# Designing a nanobody against toxin RelE2

RelE2, from Caulobacterales, is the toxin of a bacterial toxin-antitoxin pair. The site considered here spans several of its strands, the neighbouring loops and a short stretch of helix.

Target sequence: MAQVVWTWRALADLTAIRDYIGQFSPLAAQRMALRLKTAADSLAEYPERGRLATATLRELVVVPPYVIRYYVADGLVHIVRIRHAARL

Starting nanobody (VHH): EVQVVESGGGLVQPGGSLRLSCAASGFTSSSIDNSMAWYRQAPGNQHERVAIILFNGVISYPDSVKGRFTISRDNAKNTGYLQMNSLKSEDTAVYYCARTVLDEDVDELEMYWGQGTQVTVSS

All structures and binding outcomes described here come from computation, not measurement. Residues are numbered sequentially along each chain, not by an antibody scheme. Every swap is made in the binder, on the best design so far, called the template.

## The binding loops, CDR1 to CDR3

Q: What happens when E104D and E108D shorten two acidic side chains in CDR3?

A: The variant scores below the template. Neither design can be placed on the target with confidence, so contacts offer no explanation.

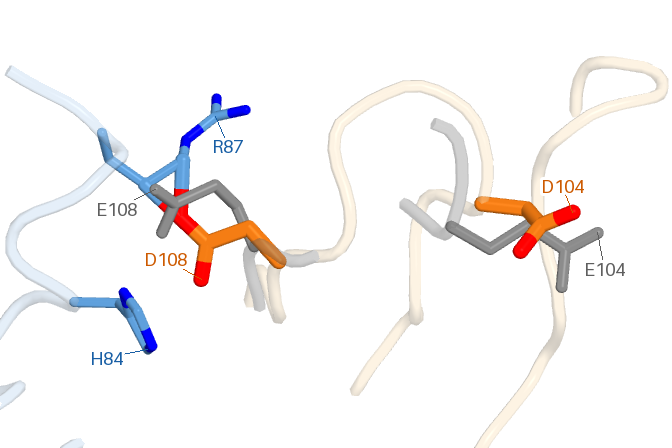
E104D and E108D near target His84 and Arg87, with old side chains gray, new ones orange and target residues blue. In every panel, a dashed line is a polar contact in that particular model; the text goes by what most predictions agree on, which may be fewer bonds.

Q: How does F55Y, which adds a hydroxyl to a CDR2 ring, fare?

A: It scores below the template. The ring can now form a hydrogen bond, but the binder's placement remains uncertain.

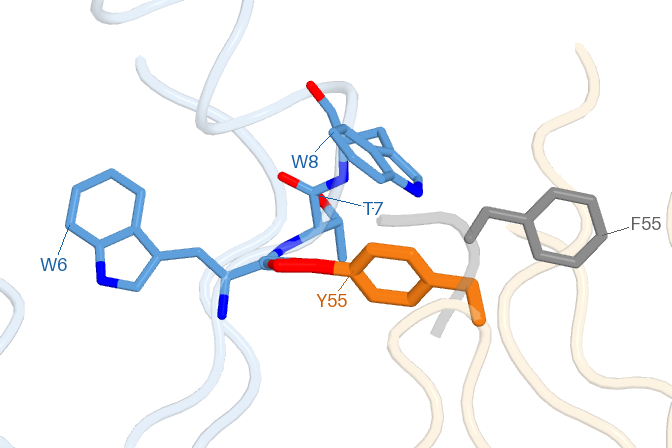
F55Y beside target Trp6, Thr7 and Trp8.

Q: What if E108Q removes a charge from CDR3?

A: This variant scores below the template. The amide keeps glutamate's length, and no reliable pose emerges.

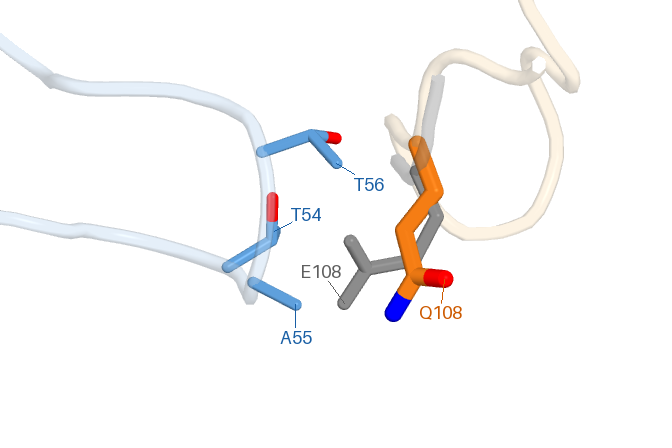
E108Q with target Thr54, Ala55 and Thr56.

Q: What do I32Y in CDR1 and L102Y in CDR3 do together?

A: The pair scores below the template. Aromatic rings replace two branched side chains without settling where the binder sits.

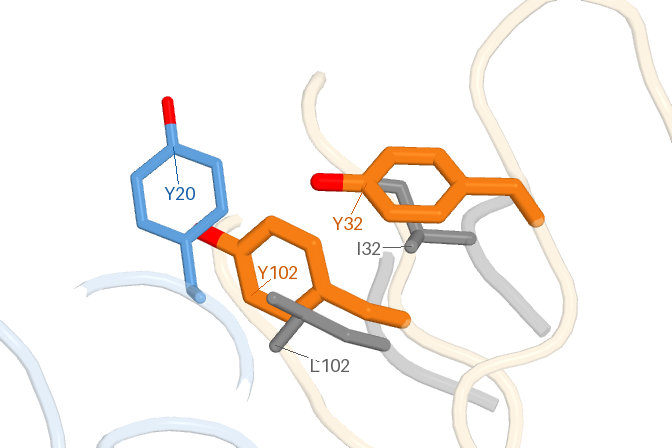
I32Y and L102Y, shown with target Tyr20.

Q: How about D107V in CDR3?

A: Valine scores below aspartate. A small hydrophobic group replaces a charge, but there are no trustworthy contacts to compare.

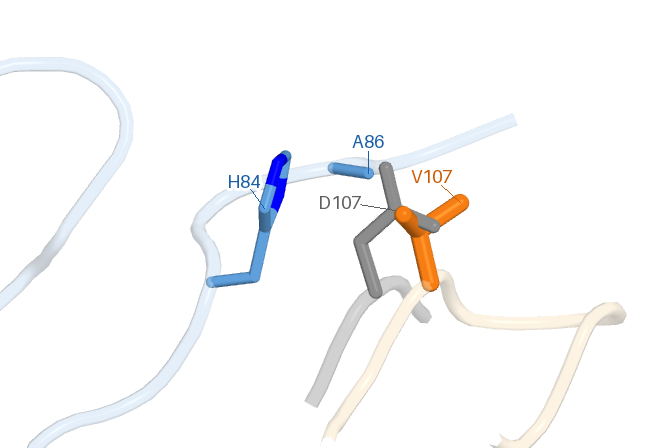
D107V near target His84 and Ala86.

Q: What does V58T do in CDR2?

A: It scores below the template. Threonine is a polar match for valine's shape, and the docking stays unresolved.

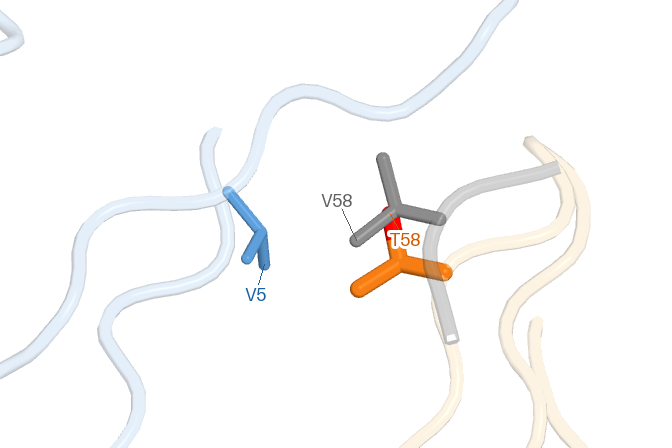
V58T with target Val5.

Q: What if L109G removes a CDR3 side chain?

A: The glycine variant scores below the template. Glycine generally loosens a loop, though without a dependable pose the cause is unknown.

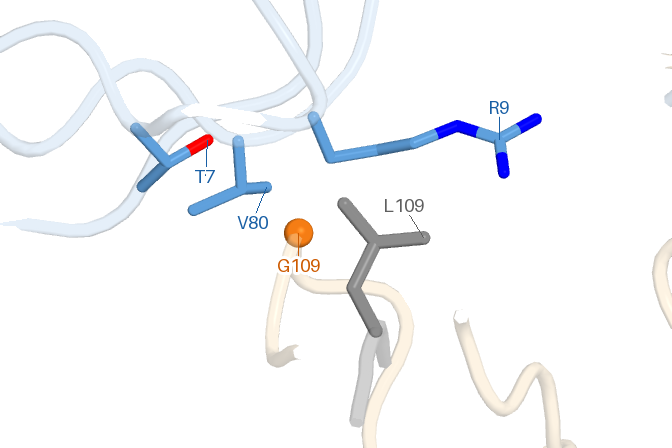
L109G with target Thr7, Arg9 and Val80.

Q: How do E104W and E108W, two bulky rings in CDR3, compare?

A: Together they score below the template, again with no clear placement. The starting design remains the template.

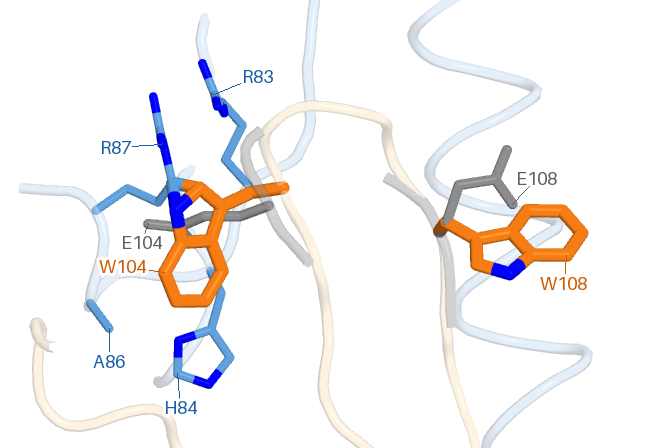
E104W and E108W near target Arg83, His84, Ala86 and Arg87.

## CDR1 and CDR2

Q: What follows from I32W in CDR1 and L54Y in CDR2?

A: This variant scores far above the template and replaces it. The binder now has a well-defined pose, in which its Tyr54 hydrogen-bonds to target Asp74 and rests against Asp74, Leu76 and His78. Binder Trp32 makes no consistent contact. Tyrosine offers a broad ring and a hydroxyl that leucine lacks, which plausibly suits this partly polar patch, but the variant does not separate the two swaps.

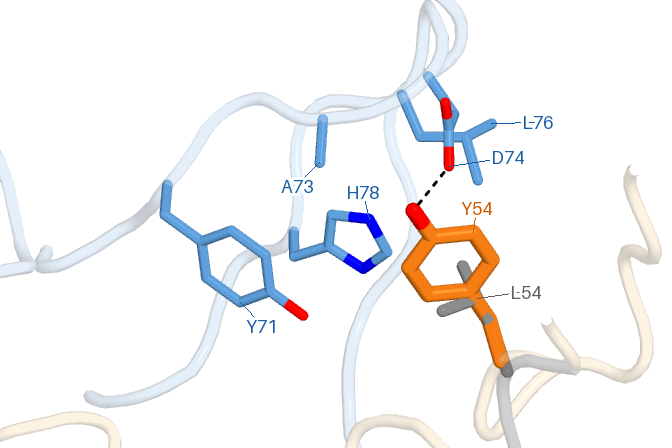
L54Y among target Tyr71, Ala73, Asp74, Leu76 and His78.

Q: What about two more CDR2 tyrosines, F55Y and V58Y?

A: They score above the template, and both are carried forward. Binder Tyr55 keeps phenylalanine's contact with target Thr7 and adds packing and a hydrogen bond to His78. Binder Tyr58 lies against target Leu76, as valine did, while binder Tyr54 loses that contact. F55Y alone scored below the starting design, so the gain may depend on the new template, on V58Y or on both.

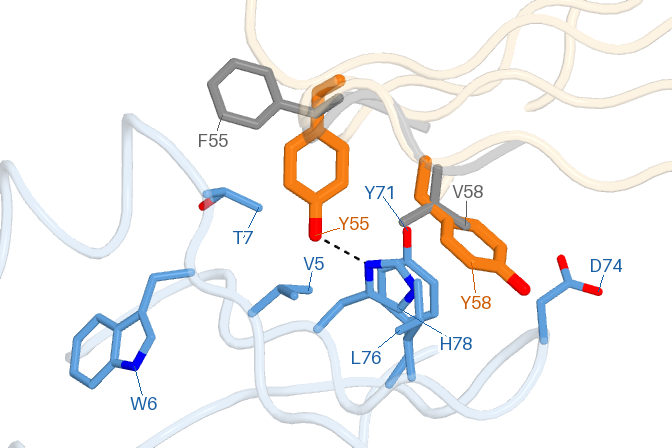
F55Y and V58Y with target residues including Thr7, Leu76 and His78.

## Around CDR3

Q: How does the design respond to Y55H in CDR2 with D107Q in CDR3?

A: It scores far below the template and no longer docks reliably. In the template, binder Tyr55 meets target Thr7 and His78, while binder Asp107 forms salt bridges with target Arg69, Arg81 and Arg83. Neutral glutamine cannot balance that positive cluster, a likely cost, although the smaller ring at 55 may also contribute.

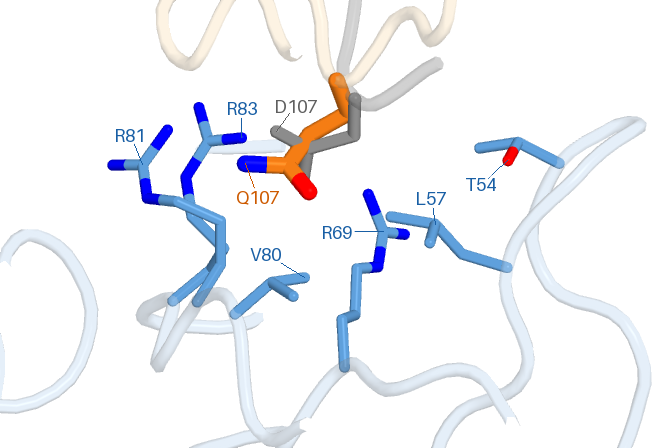
D107Q with target residues including Thr54, Arg69, Arg81 and Arg83.

Q: What does L109N, a polar side chain of similar size, do?

A: Asparagine scores far below leucine, and the pose becomes uncertain. Binder Leu109 nestles against target Thr56, Leu57 and Tyr71, with its backbone hydrogen-bonded to Thr56. An amide is probably a poor fit for this largely nonpolar surface. The earlier glycine result is also consistent with a need for hydrophobic bulk.

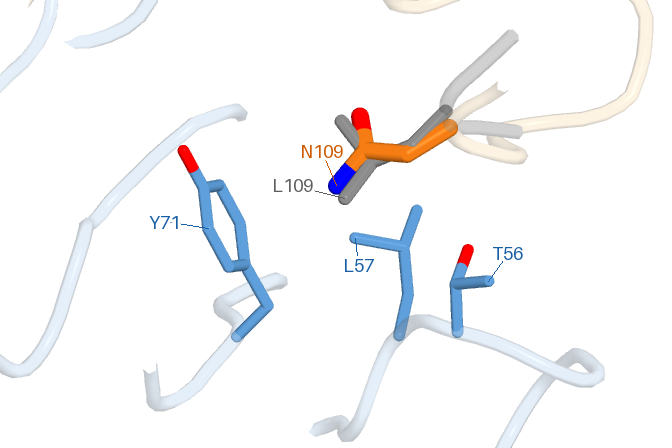
L109N beside target Thr56, Leu57 and Tyr71.

## The CDR1 and CDR2 side of the site

Q: What is the effect of N34L in CDR1?

A: The variant scores above the template and takes its place. Binder Asn34 had no lasting contact, whereas Leu34 leans on target Tyr71. The gain probably comes from setting a nonpolar side chain against that ring.

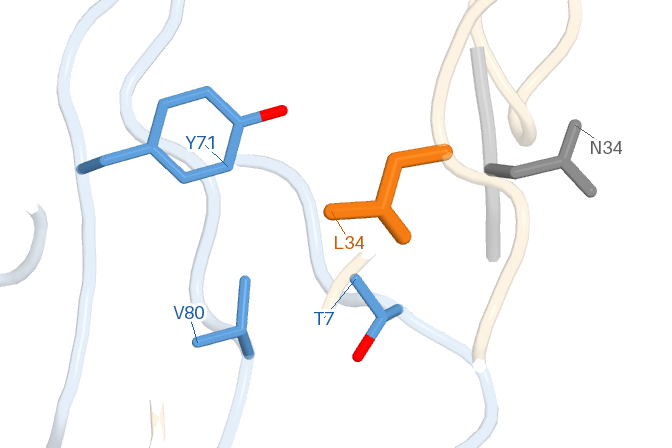
N34L with target Thr7, Tyr71 and Val80.

Q: What if Y58R puts a positive charge in CDR2?

A: It scores far below the template. Binder Arg58 touches target Leu76 just as tyrosine did, so the contacts do not explain the drop. One possibility is that a flexible, charged side chain is a poorer neighbour for leucine.

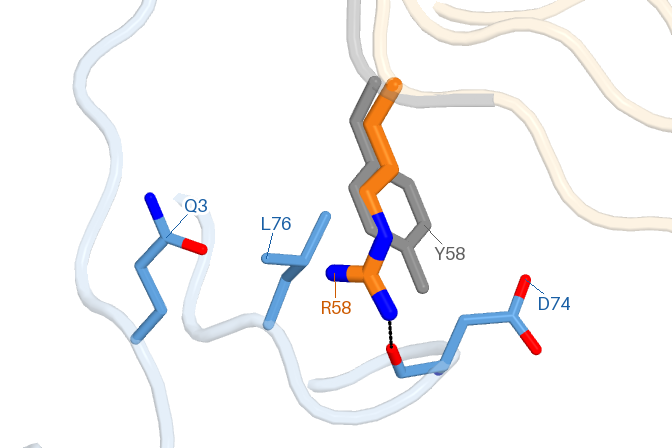
Y58R near target Gln3, Asp74 and Leu76.

Q: How does W32E, trading a large ring for an acid, fare in CDR1?

A: Glutamate scores above tryptophan and joins the template. Binder Trp32 had by now come to rest against target Arg9. Glu32 instead hydrogen-bonds to the backbone of target Trp8 and Arg9 and lies against Trp8. These residues begin a helix, where exposed backbone NH groups often welcome a carboxylate, which may explain the gain. Elsewhere, binder Leu34 picks up target Thr7, and binder Asp107 loses its packing against target Leu57.

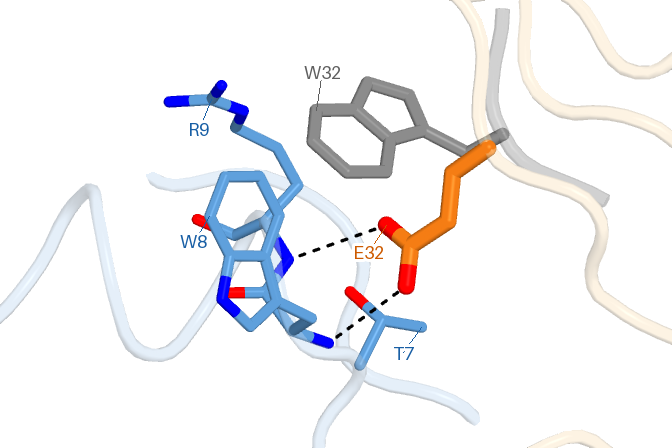
W32E beside target Thr7, Trp8 and Arg9.

Q: What comes of L34W in CDR1 with I52L in CDR2?

A: The combination scores below the template. Binder Trp34 gives up leucine's contacts with target Thr7 and Tyr71, while binder Leu52 presses on target Asp74, which isoleucine only grazed. Binder Glu32 loses its hydrogen bonds to the helix backbone, although its neighbour Asp33 now bonds to the backbone of target Trp8 and touches Thr7 and Trp8. The bulky ring may displace CDR1, but neither swap is tested alone.

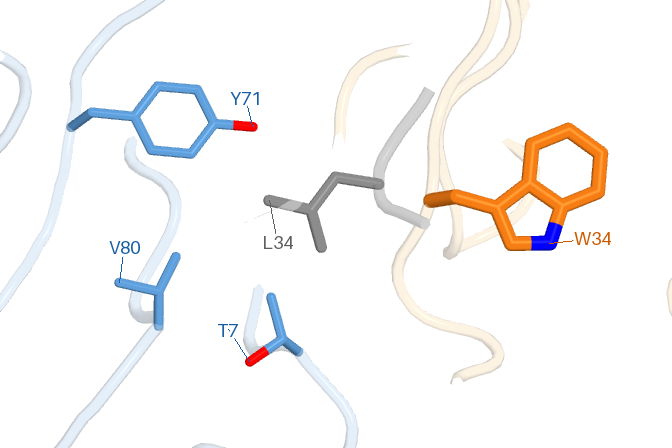
L34W with target Thr7, Tyr71 and Val80.

## CDR3 positions 107 and 108

Q: What happens with D107E and E108R, one longer acid and one reversed charge?

A: The variant scores far below the template. Binder Glu107 keeps salt bridges to target Arg69 and Arg83, but loses the one to Arg81 and its own backbone's bond to Thr54. Binder Glu108 was hydrogen-bonded along the target loop from Thr54 to Thr56, whereas Arg108 merely brushes Thr56 and Leu57. Binder Glu32 also loses its bonds to the helix, suggesting a wider shift.

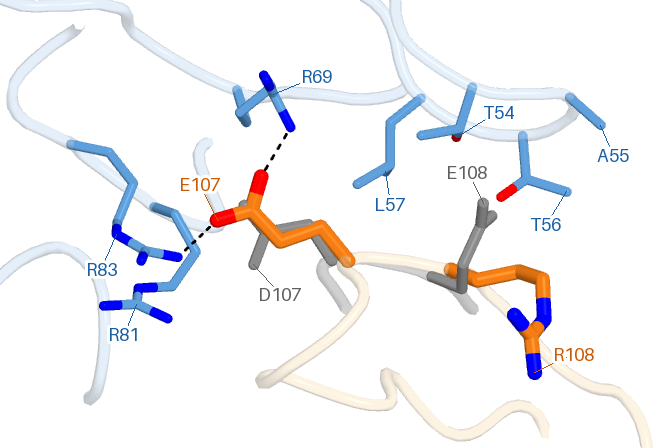
D107E and E108R with target Thr54 to Leu57, Arg69, Arg81 and Arg83.

Q: And if D107E and E108D exchange the two acids, preserving charge?

A: This too scores far below the template. Binder Glu107 forms no salt bridges and only skims target Thr54, Leu57 and Arg69. Binder Asp108 retains the loop hydrogen bonds, but its packing moves from target Thr54 and Ala55 to Thr56. Binder Glu32 loses its bond to target Arg9, and binder Glu104 loses packing against Arg9 and a backbone bond to target Arg81. Charge alone appears insufficient without the matching reach.

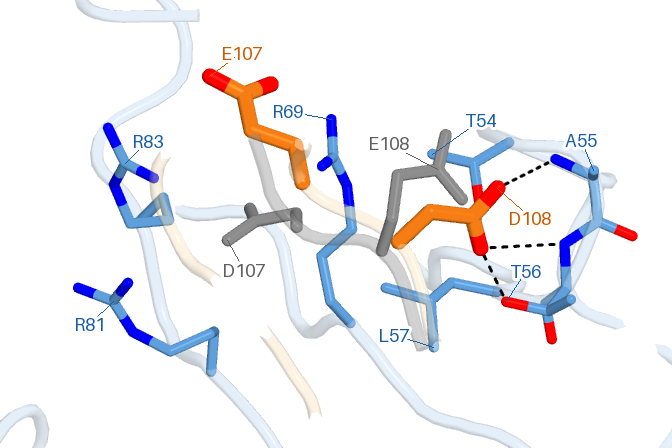
D107E and E108D with target Thr54 to Leu57, Arg69, Arg81 and Arg83.

Q: What does E108D do on its own?

A: Aspartate scores far below glutamate, so the template stands. Binder Asp108 still hydrogen-bonds to target Thr54, Thr56 and the backbone of Ala55. It loses the bond to the Thr56 backbone and the packing against Thr54 and Ala55. Glutamate's extra methylene probably lets it lie along the loop while reaching all these partners.

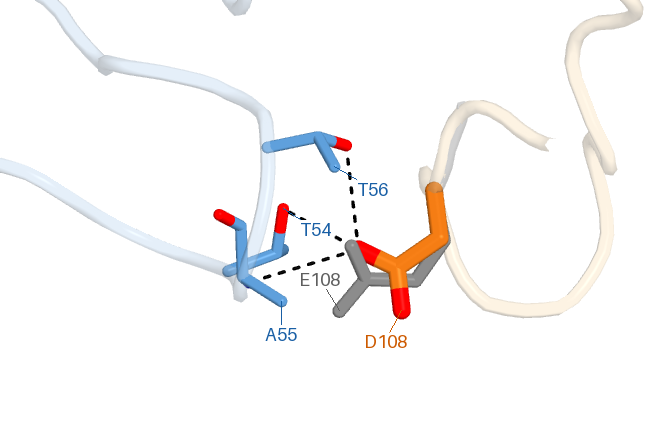
E108D beside target Thr54, Ala55 and Thr56.

## The whole interface

The best design overall is the template reached with W32E. It carries I32E, N34L, L54Y, F55Y and V58Y relative to the start, scores far above it and has a confidently predicted interface.

Final sequence: EVQVVESGGGLVQPGGSLRLSCAASGFTSSSEDLSMAWYRQAPGNQHERVAIIYYNGYISYPDSVKGRFTISRDNAKNTGYLQMNSLKSEDTAVYYCARTVLDEDVDELEMYWGQGTQVTVSS

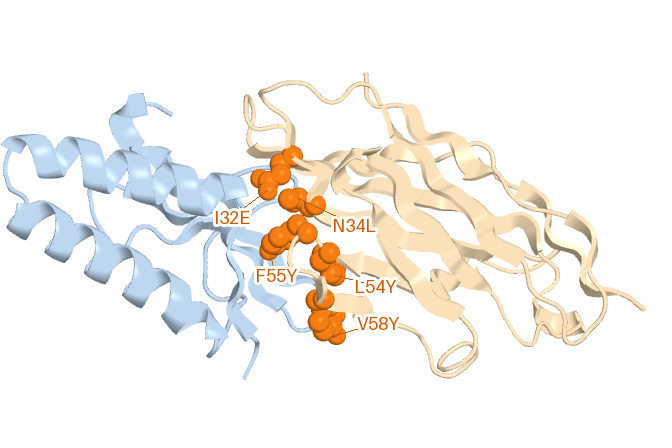
The final complex, with the target pale blue, the binder pale orange and side chains that differ from the start as orange spheres.

In CDR3, the predictions favor acids of particular lengths alongside hydrophobic side chains. Binder Asp107 meets target Arg69, Arg81 and Arg83, binder Glu108 fits the target's Thr54 to Thr56 loop, and binder Leu109 covers target Leu57 and Tyr71. Binder Leu102 rests against target Arg9, Val80 and Arg81, and binder Glu104 forms a salt bridge with Arg9, though neither position is varied alone.

In CDR2, they favor tyrosines at 54, 55 and 58. The rings cover target Thr7, Asp74, Leu76 and His78, with hydrogen bonds to Asp74 and His78. The binder's framework Arg49, never varied, adds a salt bridge to target Asp74. In CDR1, they favor glutamate at 32 for the backbone of target Trp8 and Arg9, and leucine at 34 for target Thr7 and Tyr71.

For predicted binding, avoid shortening binder Glu108, making 109 polar or placing arginine at 58. Paired swaps also argue, less directly, against neutralizing or lengthening binder Asp107, reversing the charge at 108, or using histidine at 55 or tryptophan at 34.